The binder covers a patch of β-strands and loops on an allene oxide cyclase barrel-like domain-containing protein from Rhodobacterales, a surface that mixes hydrophobic, polar and charged side chains. All structures and outcomes here are predictions from a model, with no experiment behind them.

Target sequence: MIDVRLTAVLLAVSSPVFAETVQTERVSYGMASNFFDPLSNNLIAYKTETKYDEFEQGEDDRLKLAAMHCFGSFVIVRGITSGGGNCTLTDVNGDRVLQAWRIDHVTLGKGYGTWSFIGGTGAHEGITGRGYFLNEETARSGIVKITTTGTVTWPE

Starting binder: SLEERLEEIIEEAKEEAGGDPHKAILLSFINIGIALEDELNEDVEKEILAVVLKSFGDNAQFFVMNDAKFLGIDYEDVEEKAEEL

This is the structural model for those sequences.
Amino acid sequence: MIDVRLTAVLLAVSSPVFAETVQTERVSYGMASNFFDPLSNNLIAYKTETKYDEFEQGEDDRLKLAAMHCFGSFVIVRGITSGGGNCTLTDVNGDRVLQAWRIDHVTLGKGYGTWSFIGGTGAHEGITGRGYFLNEETARSGIVKITTTGTVTWPE
Amino acid sequence: SLEERLEEIIEEAKEEAGGDPHKAILLSFINIGIALEDELNEDVEKEILAVVLKSFGDNAQFFVMNDAKFLGIDYEDVEEKAEEL
Repeated sequence: MIDVRLTAVLLAVSSPVFAETVQTERVSYGMASNFFDPLSNNLIAYKTETKYDEFEQGEDDRLKLAAMHCFGSFVIVRGITSGGGNCTLTDVNGDRVLQAWRIDHVTLGKGYGTWSFIGGTGAHEGITGRGYFLNEETARSGIVKITTTGTVTWPE
Repeated sequence: SLEERLEEIIEEAKEEAGGDPHKAILLSFINIGIALEDELNEDVEKEILAVVLKSFGDNAQFFVMNDAKFLGIDYEDVEEKAEEL
């Protein structure tokens, strides 16, 4: 009588690990604090700081924000606005992303510009991204709304 | 009227700006954008620019020229409308 050994062959199926690229759209609301220094009618400097704490974002977004703190400065020279700054993003798990932004133009009091990710921590190590933003004042005193769109890539 | 509504917003912006015409122009555009959020079209945009130009004169000229450019509105049409108001 030949004993038949049951040999379990475990097939280890390793899934390829790929960079993940997503299209993103987020609406963020925060309290702005601005400093305005008009040197003359055609030469203005101003500084902004906004702390965003309310977000319209997907429940399952890989970058789901709990806070975003933005700051920067602008000049307005003969009606043309230029400048930029940075944001620090904190996700719901406490992992963080550093963002740069630059104003493109201001039209009818609304700011249009670009953003890019500089880097991240924890789950966002090696993150990249770029896109556009629209910044608007809201009817709620001191509250600004920023709509961001673009692409975000995690390396693995 | 739209003109009267815009002029009221501008006068409030002038008070908020504390006598700085450049700050008043910026606040005017911001406050108009808030008030008219769902009402914008090319004719409304042209009237906004014309009323701002009328209200601030040469101080607003470069702001209005730059906004007209990005909105696809001929600045000469804005000037003509400002004269009619």

The binder makes contact mainly through helix 2, which reaches the target's N41, F36 and E137, and helix 4, which lies against the target's R78, G79, H105 and T107. Each step makes replacements in the binder and is compared with the incumbent, the best design up to that point.

Step 1 combines K to Y at position 23, I to N at position 34 and D to M at position 67, and comes out far behind in the prediction. The model cannot place this variant reliably. Previously, these positions rested on the target's F36, covered its E137 to A139 stretch and hydrogen-bonded to its L108 backbone, respectively. Any of the replacements could be responsible.

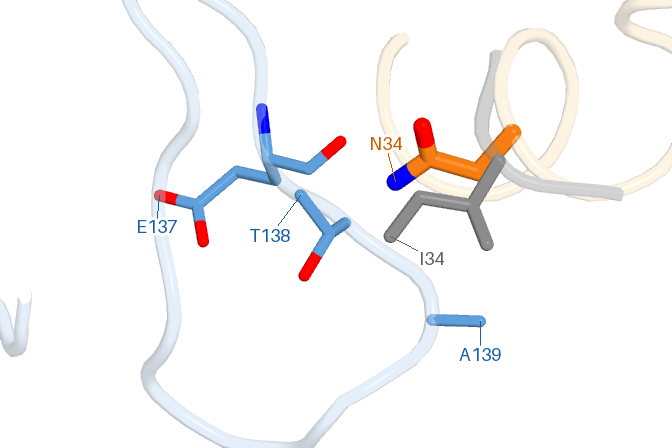
I to N at position 34 beside target E137, T138 and A139, overlaid on the earlier pose, with the old side chain gray, the new one orange and the target blue. In every panel, a dashed line is a polar contact in that particular model; only those that persist from model to model count as bonds in the text.

Step 2 makes F to L at position 29, I to K at position 30 and F to D at position 62. Predicted binding is improved. Binder K30 forms a salt bridge with target E137, and binder D62 forms one with target R78, while L29 only grazes the target's L108 and G109. Offering opposite charges where hydrophobic groups lay against charged residues is a plausible explanation, though no replacement is tested alone. All three enter the incumbent.

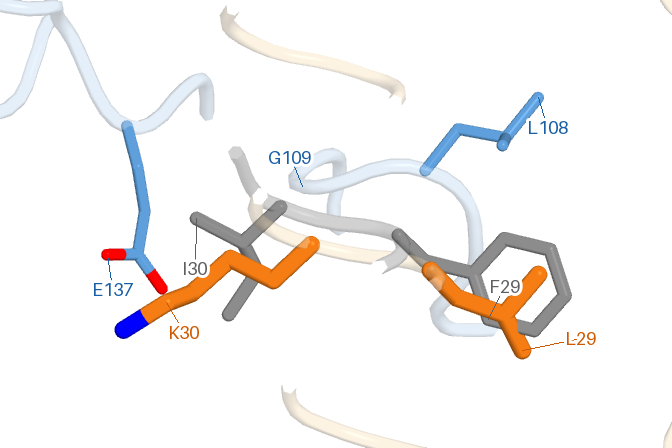
I to K at position 30 and F to L at position 29, with target L108, G109 and E137.

Step 3, H to T at position 22, is superior by the score and is carried forward. The histidine simply leaned on target N41. Threonine hydrogen-bonds to both the side chain and backbone of N41 and also packs against target P38 and I44. Its hydroxyl and methyl groups seem well matched to this partly polar corner.

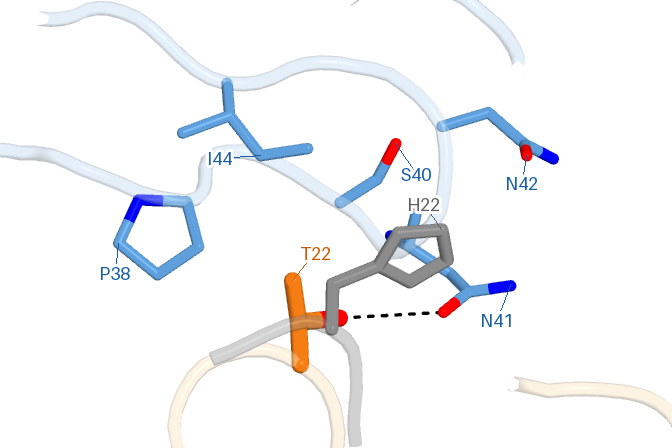
H to T at position 22, with target P38, N41 and I44.

Step 4 tries G to A at position 33, E to I at position 45 and F to L at position 70, and predicted binding is greatly reduced. Binder A33 and I45 make fuller contact with target L108. Position 70 stays on target H105 but exchanges Y112 for T107, and binder D67 loses its hydrogen bond to H105. The added packing on L108 apparently does not compensate.

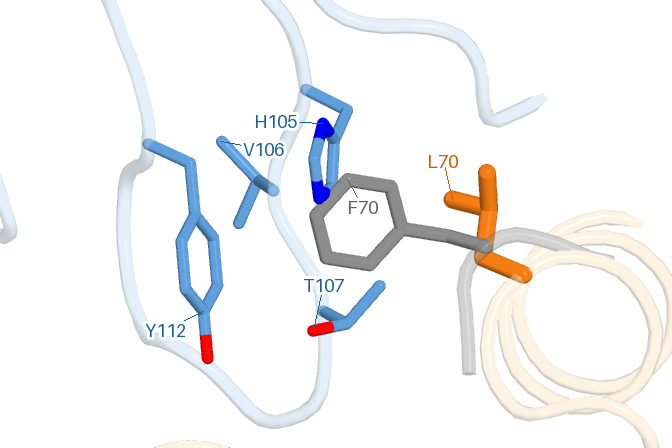
F to L at position 70, with target H105, T107 and Y112.

Step 5 introduces G to V at position 33, N to H at position 59 and D to R at position 67. It is far inferior by the score, with no dependable bound arrangement. Binder D67 had been hydrogen-bonding to target H105 and T107, a role that a long, positive arginine is unlikely to fill. Crowding at position 33 or the change near target N41 could also contribute.

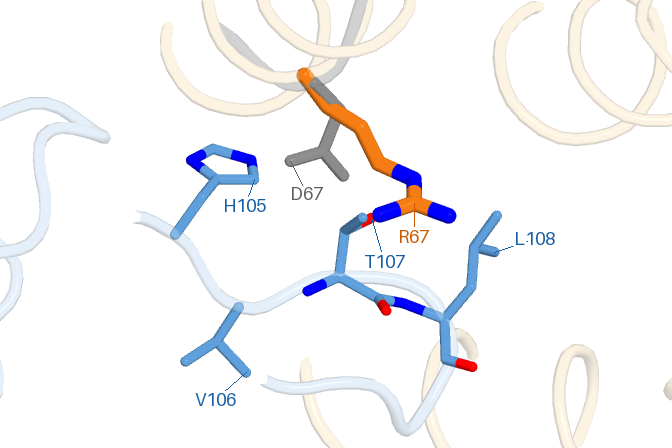
D to R at position 67, overlaid on the earlier pose, with target H105, T107 and L108.

With step 6, E to D at position 45 in helix 3, predicted binding is reduced. Either acid only brushes target L108, so direct contacts explain little. The salt bridge between binder K30 and target E137 disappears, and aspartate's weaker preference for helices may play a part.

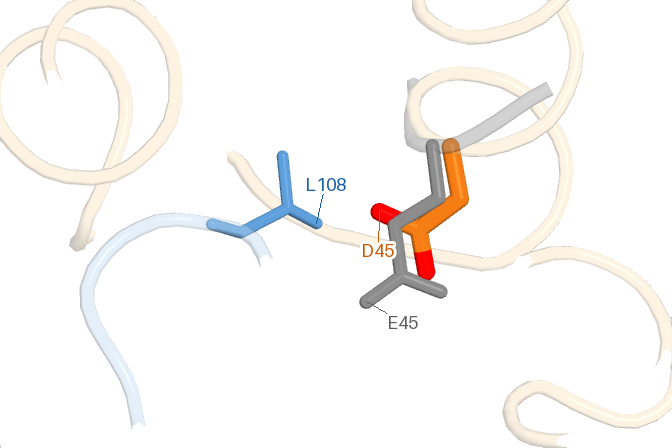
E to D at position 45, with target L108.

Step 7, K to F at position 30, falls far behind in the prediction. Phenylalanine still lies against target G109 and E137 but cannot form the salt bridge, and binder I34 loses contact with target A139. A rigid, uncharged ring appears to be a poor neighbor for this glutamate.

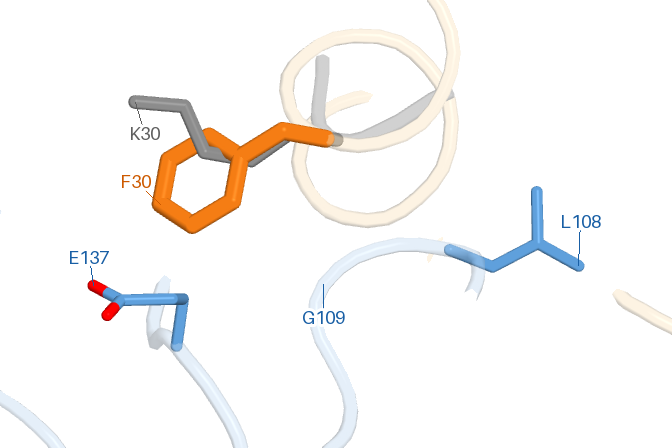
K to F at position 30, with target G109 and E137.

Step 8 brings L to R at position 26, L to H at position 29 and E to D at position 37, and is inferior by the score. This is despite a new hydrogen bond from binder H29 to the target's L108 backbone and a salt bridge from binder D37 to target K110. Binder R26 sits against target F36 and I76, and both it and binder F63 lose target I44. Placing a charge among hydrophobic residues may cost more than the new bonds return.

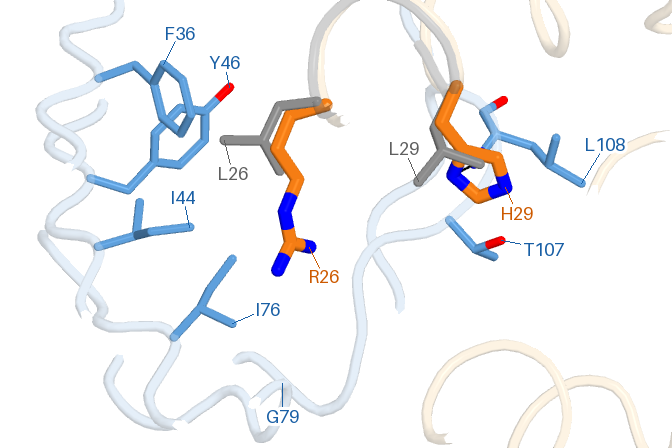
L to R at position 26 and L to H at position 29, with target F36, I44, I76 and L108.

In step 9, L to M at position 29, E to D at position 45 and I to L at position 48 leave predicted binding sharply reduced. Binder M29 and L48 both pack on target L108, while D45 drifts out of contact. The aspartate was already unfavorable alone, but the contacts do not account for this larger drop.

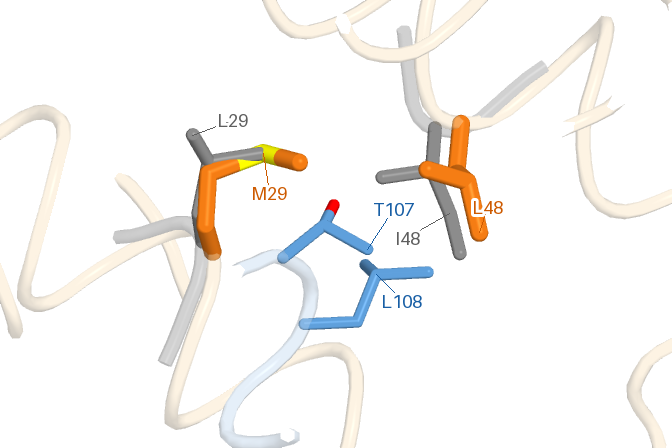
L to M at position 29 and I to L at position 48, with target T107 and L108.

Step 10 combines E to L at position 45, E to L at position 47 and N to A at position 66. It comes out ahead in the prediction and becomes the incumbent. Binder L45 scarcely reaches target L108, and L47 has no lasting contact. Binder A66 stays on target G79 but gives up a hydrogen bond to the R78 backbone. The contacts offer no clear reason for the gain; better helix formation or reduced negative charge might contribute.

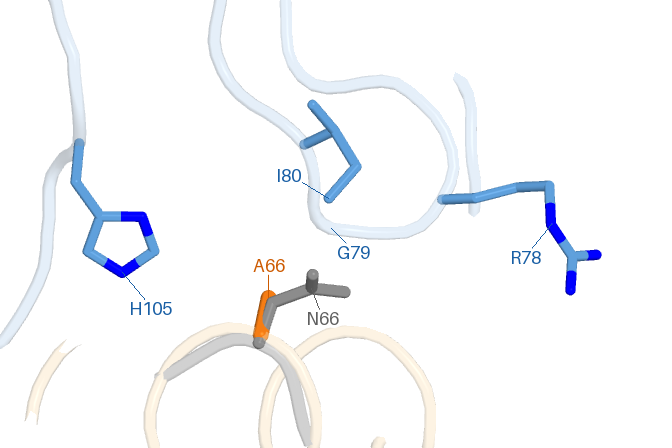
N to A at position 66, with target R78 and G79.

After step 11, L to F at position 26, predicted binding is essentially unchanged. The ring keeps target F36 and trades I44 for Y46, I76 and V106, while binder T22 loses its packing and backbone hydrogen bond with target N41. The gains and losses may cancel, and the incumbent keeps leucine.

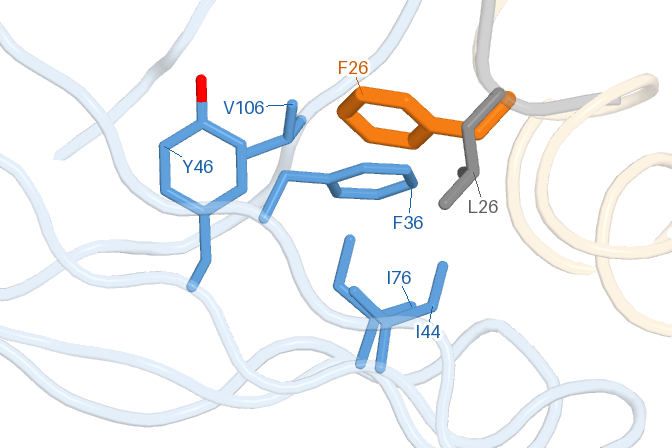
L to F at position 26, with target F36, I44, Y46, I76 and V106.

Step 12, F to A at position 63, is inferior by the score. Phenylalanine reached target I44, whereas alanine touches G79 instead. The binder shifts, losing the packing of its T22 on target P38 and N41 and of its K23 on target F36. The large side chain probably helps hold the binder in position.

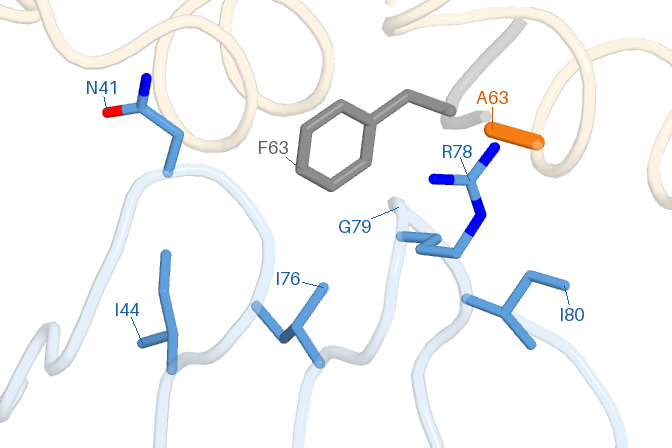
F to A at position 63, with target I44, I76 and G79.

Step 13 is F to L at position 70 on its own, and predicted binding is greatly reduced. As in step 4, leucine touches target H105 and T107 but misses Y112. It is still hydrophobic, so the flat shape and reach of phenylalanine seem to be what matter. This replacement could explain much of that earlier loss.

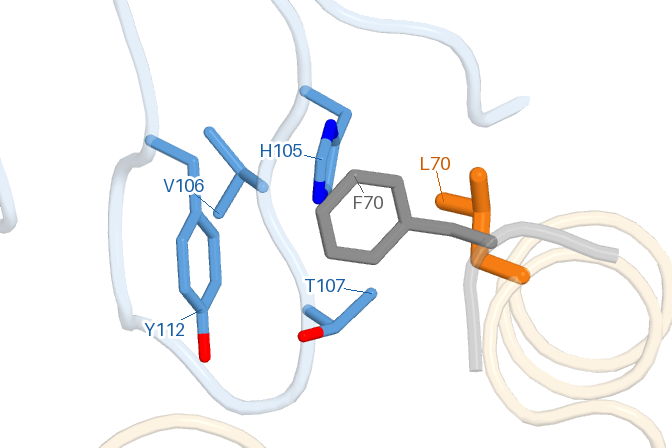
F to L at position 70, with target H105, T107 and Y112.

Step 14 makes T to V at position 22, K to V at position 30 and F to L at position 70, and lands far behind in the prediction. Binder V22 keeps threonine's packing but has no hydroxyl, and the hydrogen bonds to target N41 vanish. Binder V30 stays on target G109 and E137, and L70 again misses target Y112. Since that leucine causes a large loss alone, the cost of the valines is unresolved.

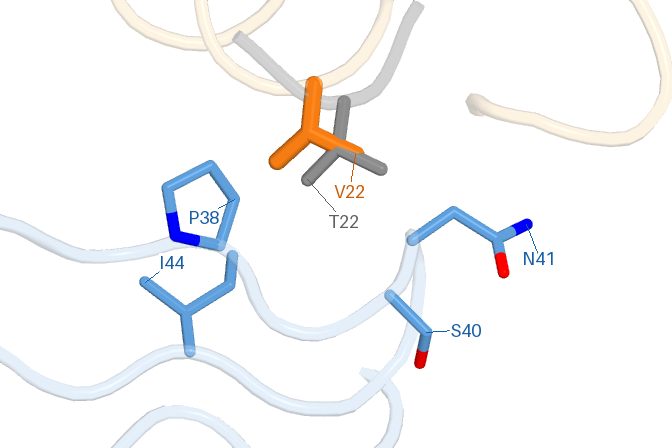
T to V at position 22, with target P38, N41 and I44.

Step 15 tries D to E at position 20, A to L at position 66 and F to Y at position 70. The result is far inferior by the score. Binder E20 settles onto target P38 and L66 extends to target I80, but Y70 retains only target H105. Losing Y112 echoes the leucine variants, although the extra bulk at position 66 may share the blame.

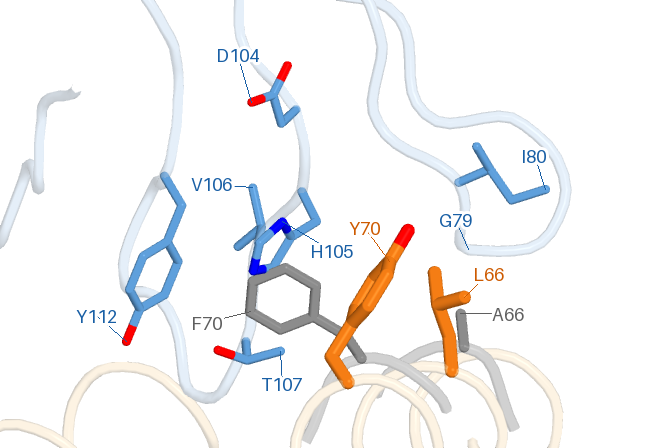
F to Y at position 70 and A to L at position 66, with target G79, I80, H105 and Y112.

Step 16 combines L to S at position 29, I to E at position 34 and L to K at position 40, and comes out behind in the prediction. Binder S29 gains a hydrogen bond to the target's L108 backbone, while K40 loses a marginal contact with target K110. Binder E34 gives up packing on target E137 and A139 and brings a negative charge close to E137. Repulsion is a likely contributor.

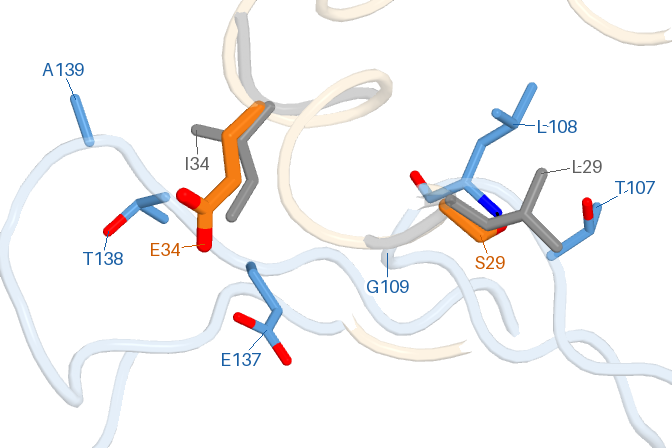
I to E at position 34 and L to S at position 29, with target L108, E137 and A139.

The best design overall is the incumbent from step 10, which carries the replacements of steps 2, 3 and 10. It is far superior to the start by the score, and its interface is predicted with confidence.

Final binder: SLEERLEEIIEEAKEEAGGDPTKAILLSLKNIGIALEDELNEDVLKLILAVVLKSFGDNAQDFVMADAKFLGIDYEDVEEKAEEL

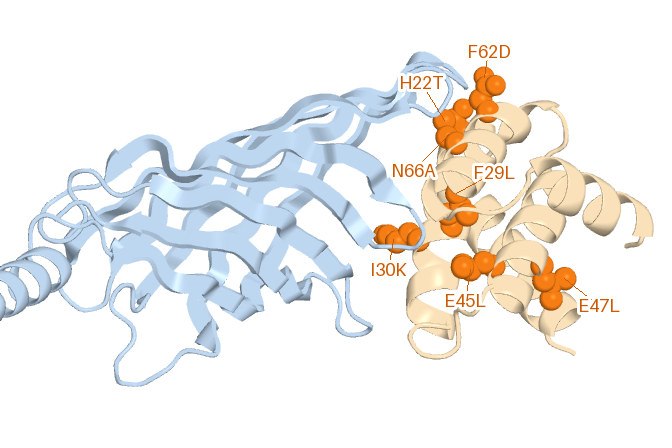
The final complex, with the target pale blue, the binder pale orange and side chains that differ from the start as orange spheres.

On binder helix 2, the predictions favor a small hydrogen-bonding threonine at position 22 for target N41, and leucine or phenylalanine at position 26 for the hydrophobic patch around target F36, which binder K23 also touches. Beside target E137, they favor lysine at position 30, although its salt bridge is absent from the final model, and the original isoleucine at position 34.

On helix 4, they favor phenylalanine at position 63 against target I44 and, especially, at position 70 against target H105 and Y112. With less certainty, since these positions only changed in combinations, they favor aspartate at position 62 for target R78, alanine at position 66 over target G79, and aspartate at position 67 for target H105 and T107.

The predictions argue against a ring at position 30, aspartate at position 45, and smaller side chains at positions 63 and 70. More tentatively, they disfavor a charge at position 26 and an acid facing target E137. Extra contact with target L108 is not enough by itself to improve predicted binding.